Q: The target is a STAS/SEC14 domain-containing protein from Hymenobacter, possibly just one domain of it, with this sequence: MASSSRLDIQYRPDLDVLTVRWLDALHPSLFQDDYHTILAQARTHNTTRWLIDVRRRPHPTPEMAAWAANVWLPQVVAALVPRRARLAYLISPSREEALRASPSLQNSVKAASNPNRGYDVAIFNNEGEANTWLLAE

The starting binder is a nanobody: EVQLLESGGGLVQPGGSLRLSCAASGRTIRFDDMAWFRQAPGKERELVSEIYRDGDTSYADSVKGRFTISRDNSKNTLYLQMNSLKPEDTAVYYCNAFNFGRRRIRSYWGQGTLVTVSS

A model of the two together, with the target as the first chain:
């Protein structure tokens, strides 16, 4: 387990699920460090089911989102080959409202849902629904 | 089960026209934002045009004035009229349906239809 006052990472071996929760919205400058920590945990556990709770995380800049999509996610794919990661994002009401107001953010969600990228992404506003999806065969 | 099925692609000469269709089943598209994307060989998938649930449309700069997106809710079908086609329009064209659901954001893709523009 790797946790801090800002980022809580727990592995559930009974479910083979990595749970990542941002607890504090105050440190956007540590964005890449957070993602490197998550990747290290994914490598340690070789786990493909990820709950990513971003309800308290600040909305990323376009540059941060591009880095995660073009640098970090390919590293996740490479670390888990031949297995395929399933990423359930859990978002807040305010983050859902931001998505509704931004066509460019909506297009990023559409691109992330493309099945040809080597991973599966789904976005939820309900944790029970996210867990059901992660554990589905 | 939601399915989007693109059709109408083919081989066409520069300056020609094609009309793409995307027939949806398993959900009504009336309340969805619908879009066409394309992916040329060796390139990333890019947005071509959108039609929002309120009827507003948008276009990539490279296709403005040549392409027209439309939707027929009674036929549950999205269209893309492509005029004045150029070799750089060669790509697989994909239909996307997007909606904010009660508990989950919904995004669905079709399998694509190939458009080849060459002499």
């Amino acid at each position: 387990m790797a946790s801090s006052s800002r980022l809580d990472i727990q592995y559930r071996p009974d479910l083979d699920v990595l749970t990542v929760r941002w607890l504090d919205a105050l440190h956007p400058s540590l964005f890449q460090d957070d993602y490197h920590t998550i990747l290290a945990q994914a490598r340690t556990h070789n786990t493909t089911r990820w709950l990513i709770d971003v309800r308290r995380r600040p909305h990323p800049t376009p540059e941060m989102a591009a880095w995660a999509a073009n640098v970090w996610l390919p590293q996740v794919v490479a670390a888990l080959v031949p297995r395929r990661a399933r990423l359930a994002y859990l978002i807040s009401p305010s983050r859902e409202e931001a998505l509704r107001a931004s066509p460019s953010l909506q297009n990023s969600v559409k691109a992330a849902s493309n099945p040809n990228r080597g991973y599966d992404v789904a976005i939820f506003n309900n944790e029970g629904e996210a867990n059901t999806w992660l554990l589905a065969e | 089960e939601v399915q989007l099925l693109e059709s109408g692609g083919g081989l066409v000469q520069p300056g020609g026209s094609l009309r793409l269709s995307c027939a949806a089943s398993g959900r009504t598209i009336r309340f969805d934002d619908m879009a066409w994307f394309r992916q040329a060989p060796g390139k990333e998938r890019e947005l071509v045009s959108e039609i929002y649930r309120d009827g507003d449309t948008s276009y990539a700069d490279s296709v403005k004035g040549r392409f027209t997106i439309s939707r027929d809710n009674s036929k549950n079908t999205l269209y893309l009229q492509m005029n004045s086609l150029k070799p750089e329009d060669t790509a697989v064209y994909y239909c996307n349906a997007f909606n904010f659901g009660r508990r989950r954001i919904r995004s669905y893709w079709g399998q694509g239809t190939l458009v080849t523009v060459s002499s």

Where do they meet?

A: The site spans helical target residues, including Arg100, Gln106, Lys110 and Ser113, and a strand running from Asp120 to Phe124. The nanobody engages it mostly through CDR3, with help from CDR2 and the framework. Numbering is sequential along each chain, not an antibody scheme. The structures and binding effects, however plausible, are computed rather than measured.

Q: The first variant changes CDR3 by Asn96 to Glu, Phe100 to Leu and Arg104 to Gly. Does predicted binding go up, down or stay flat?

A: Up, and this becomes the baseline. The binder's Phe100 lay against target Glu96, Leu99, Arg100 and Gln106; leucine keeps Gln106 and forms a backbone hydrogen bond to Arg100. Gly104 gives up most of the arginine's contact with target Phe124, and the new Glu96 only grazes target Lys110, where asparagine packed. The pose shifts, and binder Asp33 gains a salt bridge to that lysine. No single mutation can take the credit.

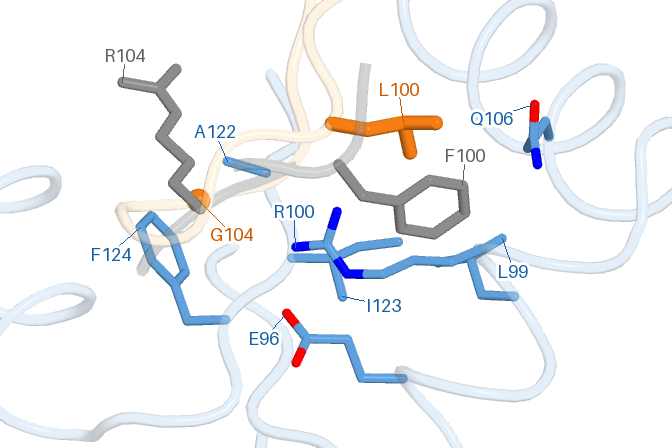
Phe100 to Leu and Arg104 to Gly near target Arg100, Gln106 and Phe124, with old side chains gray, new ones orange and target residues blue. Only one of the repeated predictions is pictured each time, with dashes for its possible hydrogen bonds; the text follows the consensus of the predictions, so the two can differ.

Q: If Leu100 to Met, Gly104 to Ala and Ser107 to Ala, all in CDR3, were the only differences from the baseline, would predicted binding remain the same?

A: Yes, about the same, so the baseline stays. Methionine keeps leucine's contacts and adds packing against target Arg100. Ala104 reaches target Phe124, and Ala107 skims target Ser113 as serine did. These conservative swaps seem tolerated as a set.

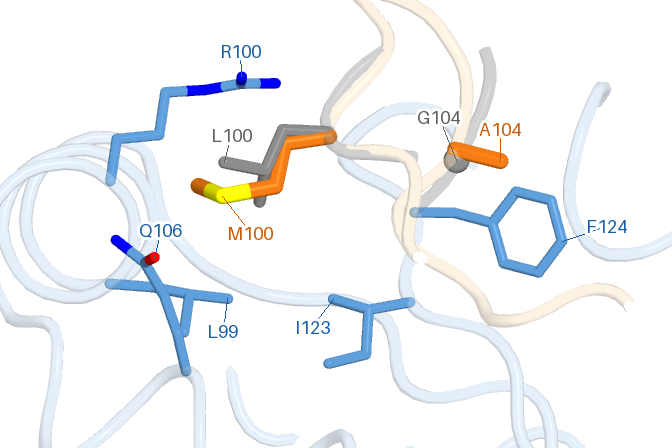
Leu100 to Met and Gly104 to Ala, with target Arg100, Gln106 and Phe124.

Q: Would Phe98 to Tyr, in CDR3, be predicted to mature affinity?

A: No, it erodes it severely. The phenylalanine rests against target Gln106, Val109 and Lys110, while the variant has no reliable docked position. The added hydroxyl may be hard to accommodate against that stretch of helix.

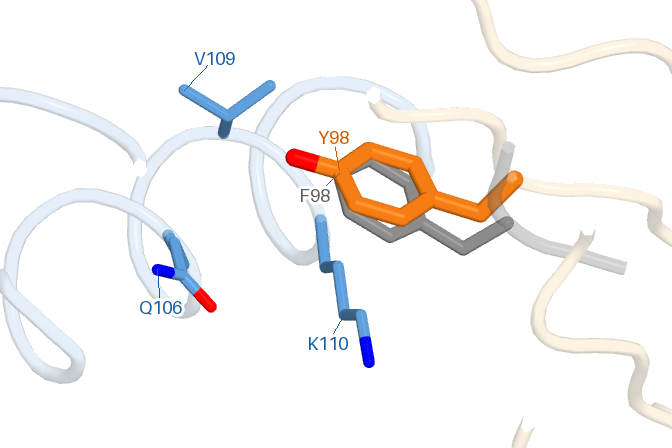
Phe98 to Tyr, with target Gln106, Val109 and Lys110.

Q: Is the Ser107 to Thr variant expected to bind less well than the baseline?

A: No, about as well. Threonine, with its extra methyl group, turns a glancing touch on target Ser113 into real packing. That brings no evident gain, so serine stays.

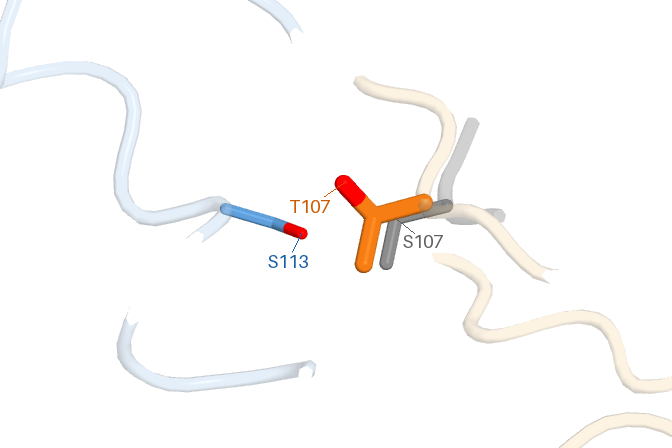
Ser107 to Thr beside target Ser113.

Q: Up, down or flat: what does Gly104 to Arg do to predicted binding?

A: Down. Glycine hardly meets target Ile123 and Phe124, whereas the restored arginine lies against Phe124 and Trp133. Elsewhere, binder Arg53 loses a hydrogen bond to target Gln106. Since alanine passed in combination, a long, charged side chain may be the difficulty, despite its extra contact.

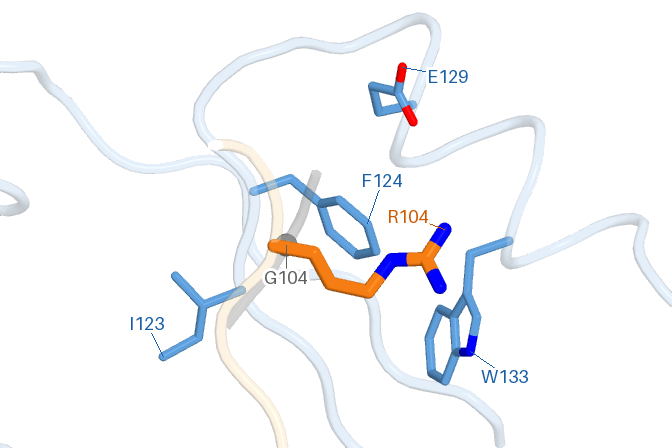
Gly104 to Arg, with target Ile123, Phe124, Glu129 and Trp133.

Q: With Asp33 to Gly in CDR1, Tyr52 to Arg in CDR2 and Arg102 to Phe in CDR3, would predicted binding remain the same?

A: No, it would fall sharply, and the complex cannot be modelled with confidence. Asp33 formed a salt bridge with target Lys110, Tyr52 brushed that lysine, and Arg102 brushed target Arg100. Removing a negative charge and adding a positive one near Lys110 could be costly, but the three effects cannot be separated.

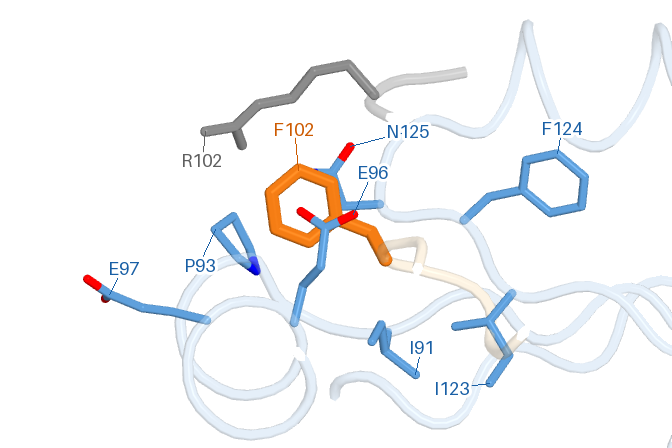
Arg102 to Phe, laid onto the baseline's pose, with target Glu96, Glu97, Phe124 and Asn125.

Q: Does Phe98 to Lys count as affinity-maturing in the predictions?

A: No, it erodes affinity heavily, and no dependable pose emerges. Lysine would put a positive charge where the ring met target Gln106, Val109 and Lys110. That probably suits neither the nonpolar valine nor the like-charged lysine.

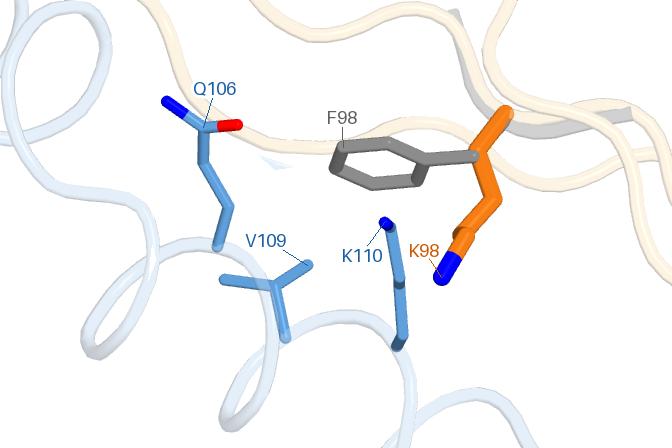
Phe98 to Lys, laid onto the baseline's pose, with target Gln106, Val109 and Lys110.

Q: Is the Arg102 to Ser variant predicted to bind less well?

A: No, roughly as well, and the baseline is unchanged. Either residue makes only fleeting contact with target Arg100, so this side chain seems to contribute little in this pose.

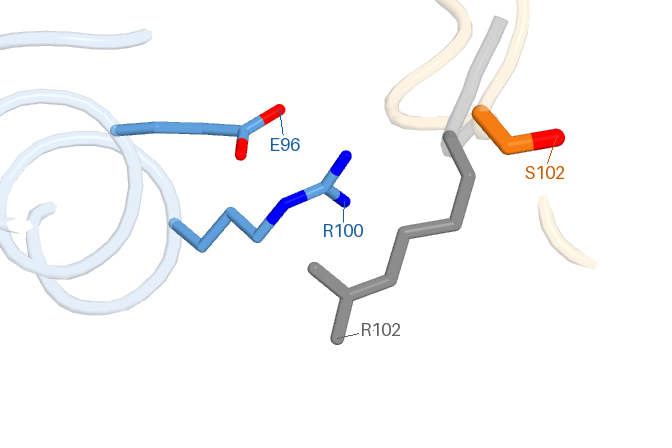
Arg102 to Ser, with target Glu96 and Arg100.

Q: Which way does predicted binding move with Ile105 to Val, in CDR3?

A: Far down. The isoleucine packs against target Leu99, and its backbone hydrogen-bonds to that of target Ile123 in the strand. With valine, the binder's placement becomes uncertain. One carbon fewer may weaken the hydrophobic fit that holds the backbone pairing in place.

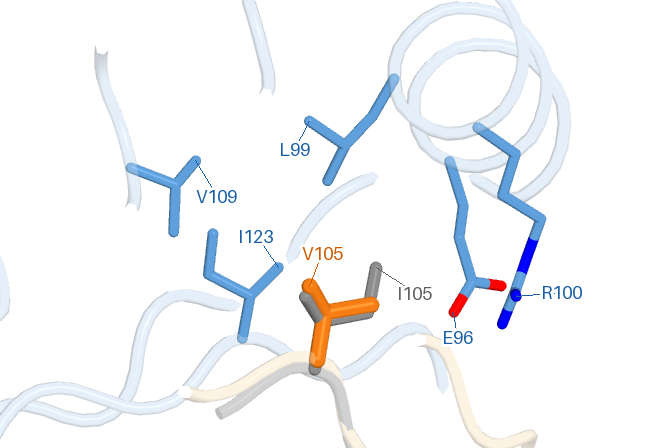
Ile105 to Val, with target Leu99, Val109 and Ile123.

Q: If the binder's Glu96 to Thr were the only difference, would predicted binding hold steady?

A: No, it would decrease. Glutamate lightly touches target Lys110, but threonine makes no consistent target contact. Binder Asp33 also loses its salt bridge to the lysine, and new contacts with target Asn114 and Arg100 do not compensate. A negative charge near Lys110 may help even without close contact.

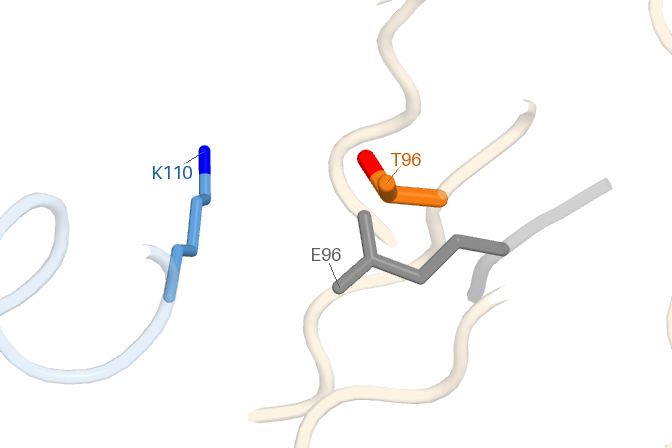
Binder Glu96 to Thr near target Lys110.

Q: Would Arg103 to Gly, in CDR3, be expected to mature affinity?

A: Yes, it does, and it joins the baseline. The arginine lay against target Glu129, while glycine scarcely reaches Glu129 or Phe124. Binder Glu96 and Ser107 now pack against target Lys110, and Ser107 gains a hydrogen bond to target Ser113 involving the backbone, although the Asp33 salt bridge goes. Glycine's flexibility may let the loop settle closer to the helix.

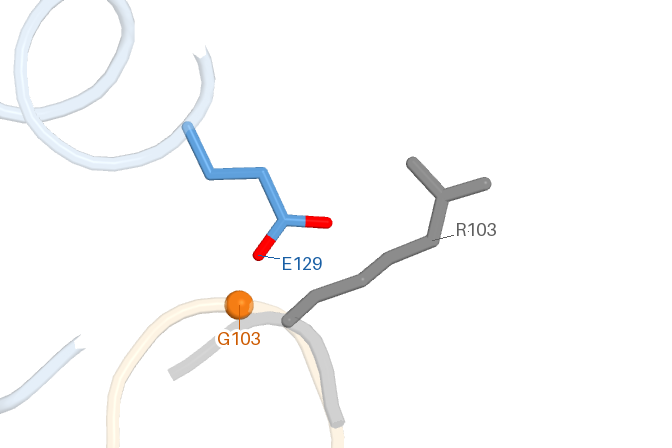
Arg103 to Gly near target Glu129.

Q: Is the Phe98 to Gln variant predicted to bind less well than this new baseline?

A: Yes, far less well, with no trustworthy pose. Glutamine is uncharged, but its polar amide is probably a poor substitute for the ring's nonpolar contact with target Gln106, Val109 and Lys110.

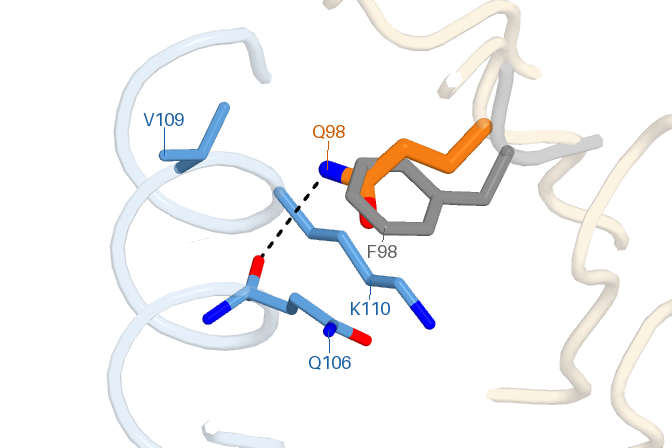
Phe98 to Gln, with target Gln106, Val109 and Lys110.

Q: And Phe98 to Tyr, now alongside Gly103: is predicted binding up, down or flat?

A: Steeply down again. Of phenylalanine's three target partners, tyrosine keeps only Lys110, and the pose shifts. Binder Glu96 and Ser107 lose their hold on the lysine, and Ser107 its bond to target Ser113. The Asp33 salt bridge returns and the framework reaches target Asn116, without making up the loss. The hydroxyl seems unwelcome in both backgrounds.

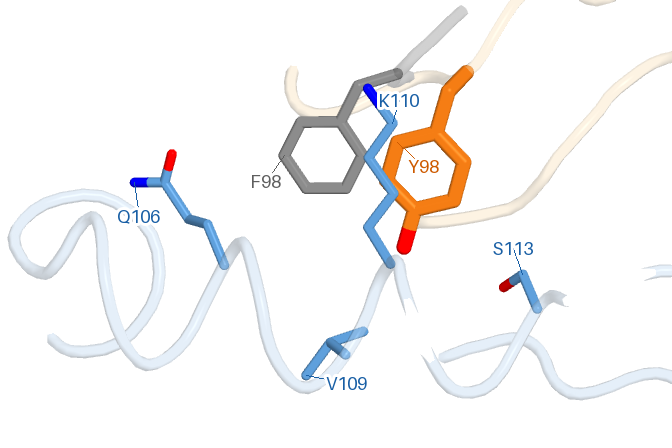
Phe98 to Tyr, with target Gln106, Val109, Lys110 and Ser113.

Q: Would predicted binding remain the same with Leu100 to Ser alone?

A: No, it would drop a long way. Serine keeps the backbone hydrogen bond to target Arg100, but binder Ile105 loses its packing with target Ile123, as does framework Trp109 with target Lys110. Leucine's nonpolar bulk may support the wider interface, which would fit methionine being tolerated earlier.

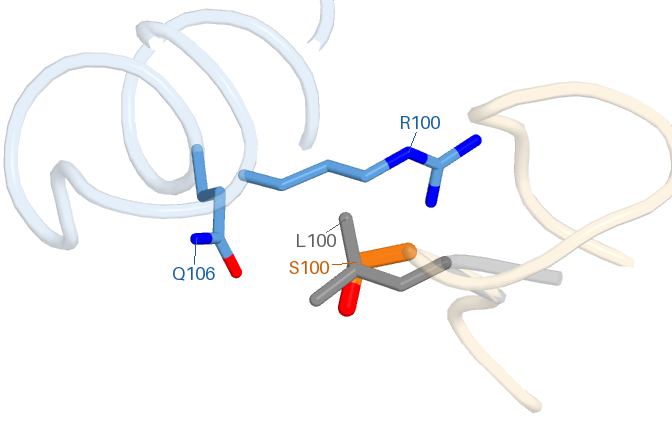
Leu100 to Ser, with target Arg100 and Gln106.

Q: Is Phe98 to Leu an affinity-maturing mutation, as modelled?

A: Yes, and it is carried into the baseline. Leucine keeps contact with target Gln106 and Lys110 while giving up Val109. Binder Glu96 now forms a salt bridge with Lys110, and Leu100 packs against Gln106. A smaller side chain that is still wholly nonpolar may give its neighbours room to close in.

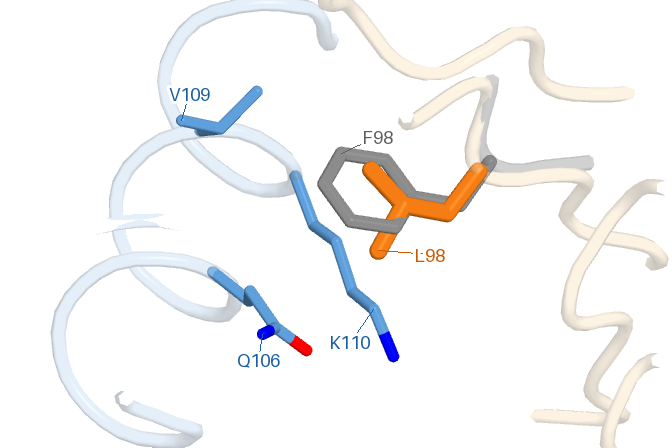
Phe98 to Leu, with target Gln106, Val109 and Lys110.

Q: Is the variant with binder Glu96 to Gln expected to bind less well?

A: Yes, much less well. Glutamine still lies against target Lys110 but cannot form the salt bridge. Binder Ser107 loses its bond to target Ser113, and new contacts from Gly101 and Ile105 to target Arg100 do not offset the damage. The two side chains are nearly the same shape, which points to the charge as what matters.

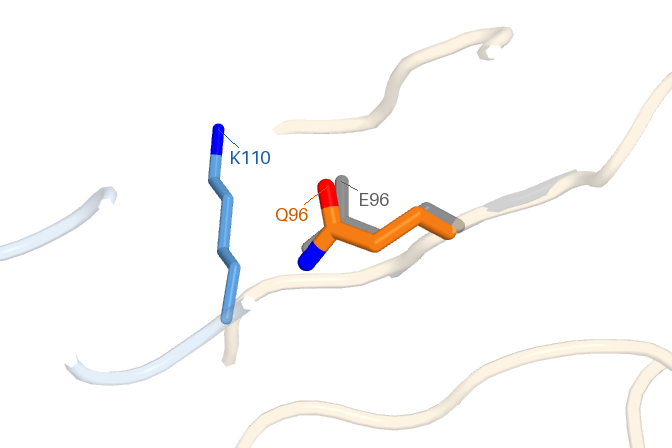
Binder Glu96 to Gln beside target Lys110.

Q: Which design comes out best overall?

A: The one carrying Asn96 to Glu, Phe98 to Leu, Phe100 to Leu, Arg103 to Gly and Arg104 to Gly. It is predicted to bind far better than the starting nanobody, with a confidently modelled interface. Its sequence is: EVQLLESGGGLVQPGGSLRLSCAASGRTIRFDDMAWFRQAPGKERELVSEIYRDGDTSYADSVKGRFTISRDNSKNTLYLQMNSLKPEDTAVYYCEALNLGRGGIRSYWGQGTLVTVSS

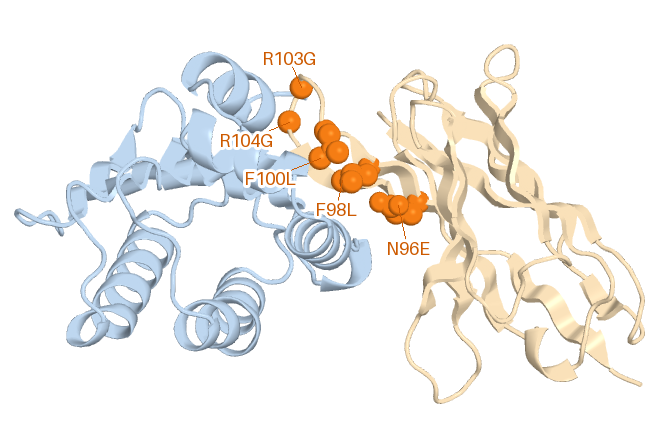
The whole final complex, with the target pale blue, the binder pale orange and the side chains that differ from the start as orange spheres.

Q: What does this target want from a binder?

A: The predictions favor surrounding target Lys110 with both charge and packing. Binder Glu50 and Glu96 form salt bridges to it, while Leu98, Ser107 and Trp109 lie against it, the tryptophan also hydrogen-bonding to its backbone. Of these, position 96 does best with its negative charge, and 98 with a nonpolar side chain, leucine ahead of phenylalanine.

Binder position 100 favors a sizeable hydrophobic residue beside target Gln106. Position 105 favors isoleucine, which packs against target Leu99 and Ile123 and pairs with the strand's backbone. Glycine suits 103, and a small residue suits 104. Positions 102 and 107 appear more forgiving, though Arg102 does form a salt bridge with target Glu129 in the final model.

The predictions argue against neutralizing binder Glu96, placing a polar or charged group at 98, shrinking 100 to serine or 105 to valine, and keeping arginine at 103 or 104, even where it touches more of the target.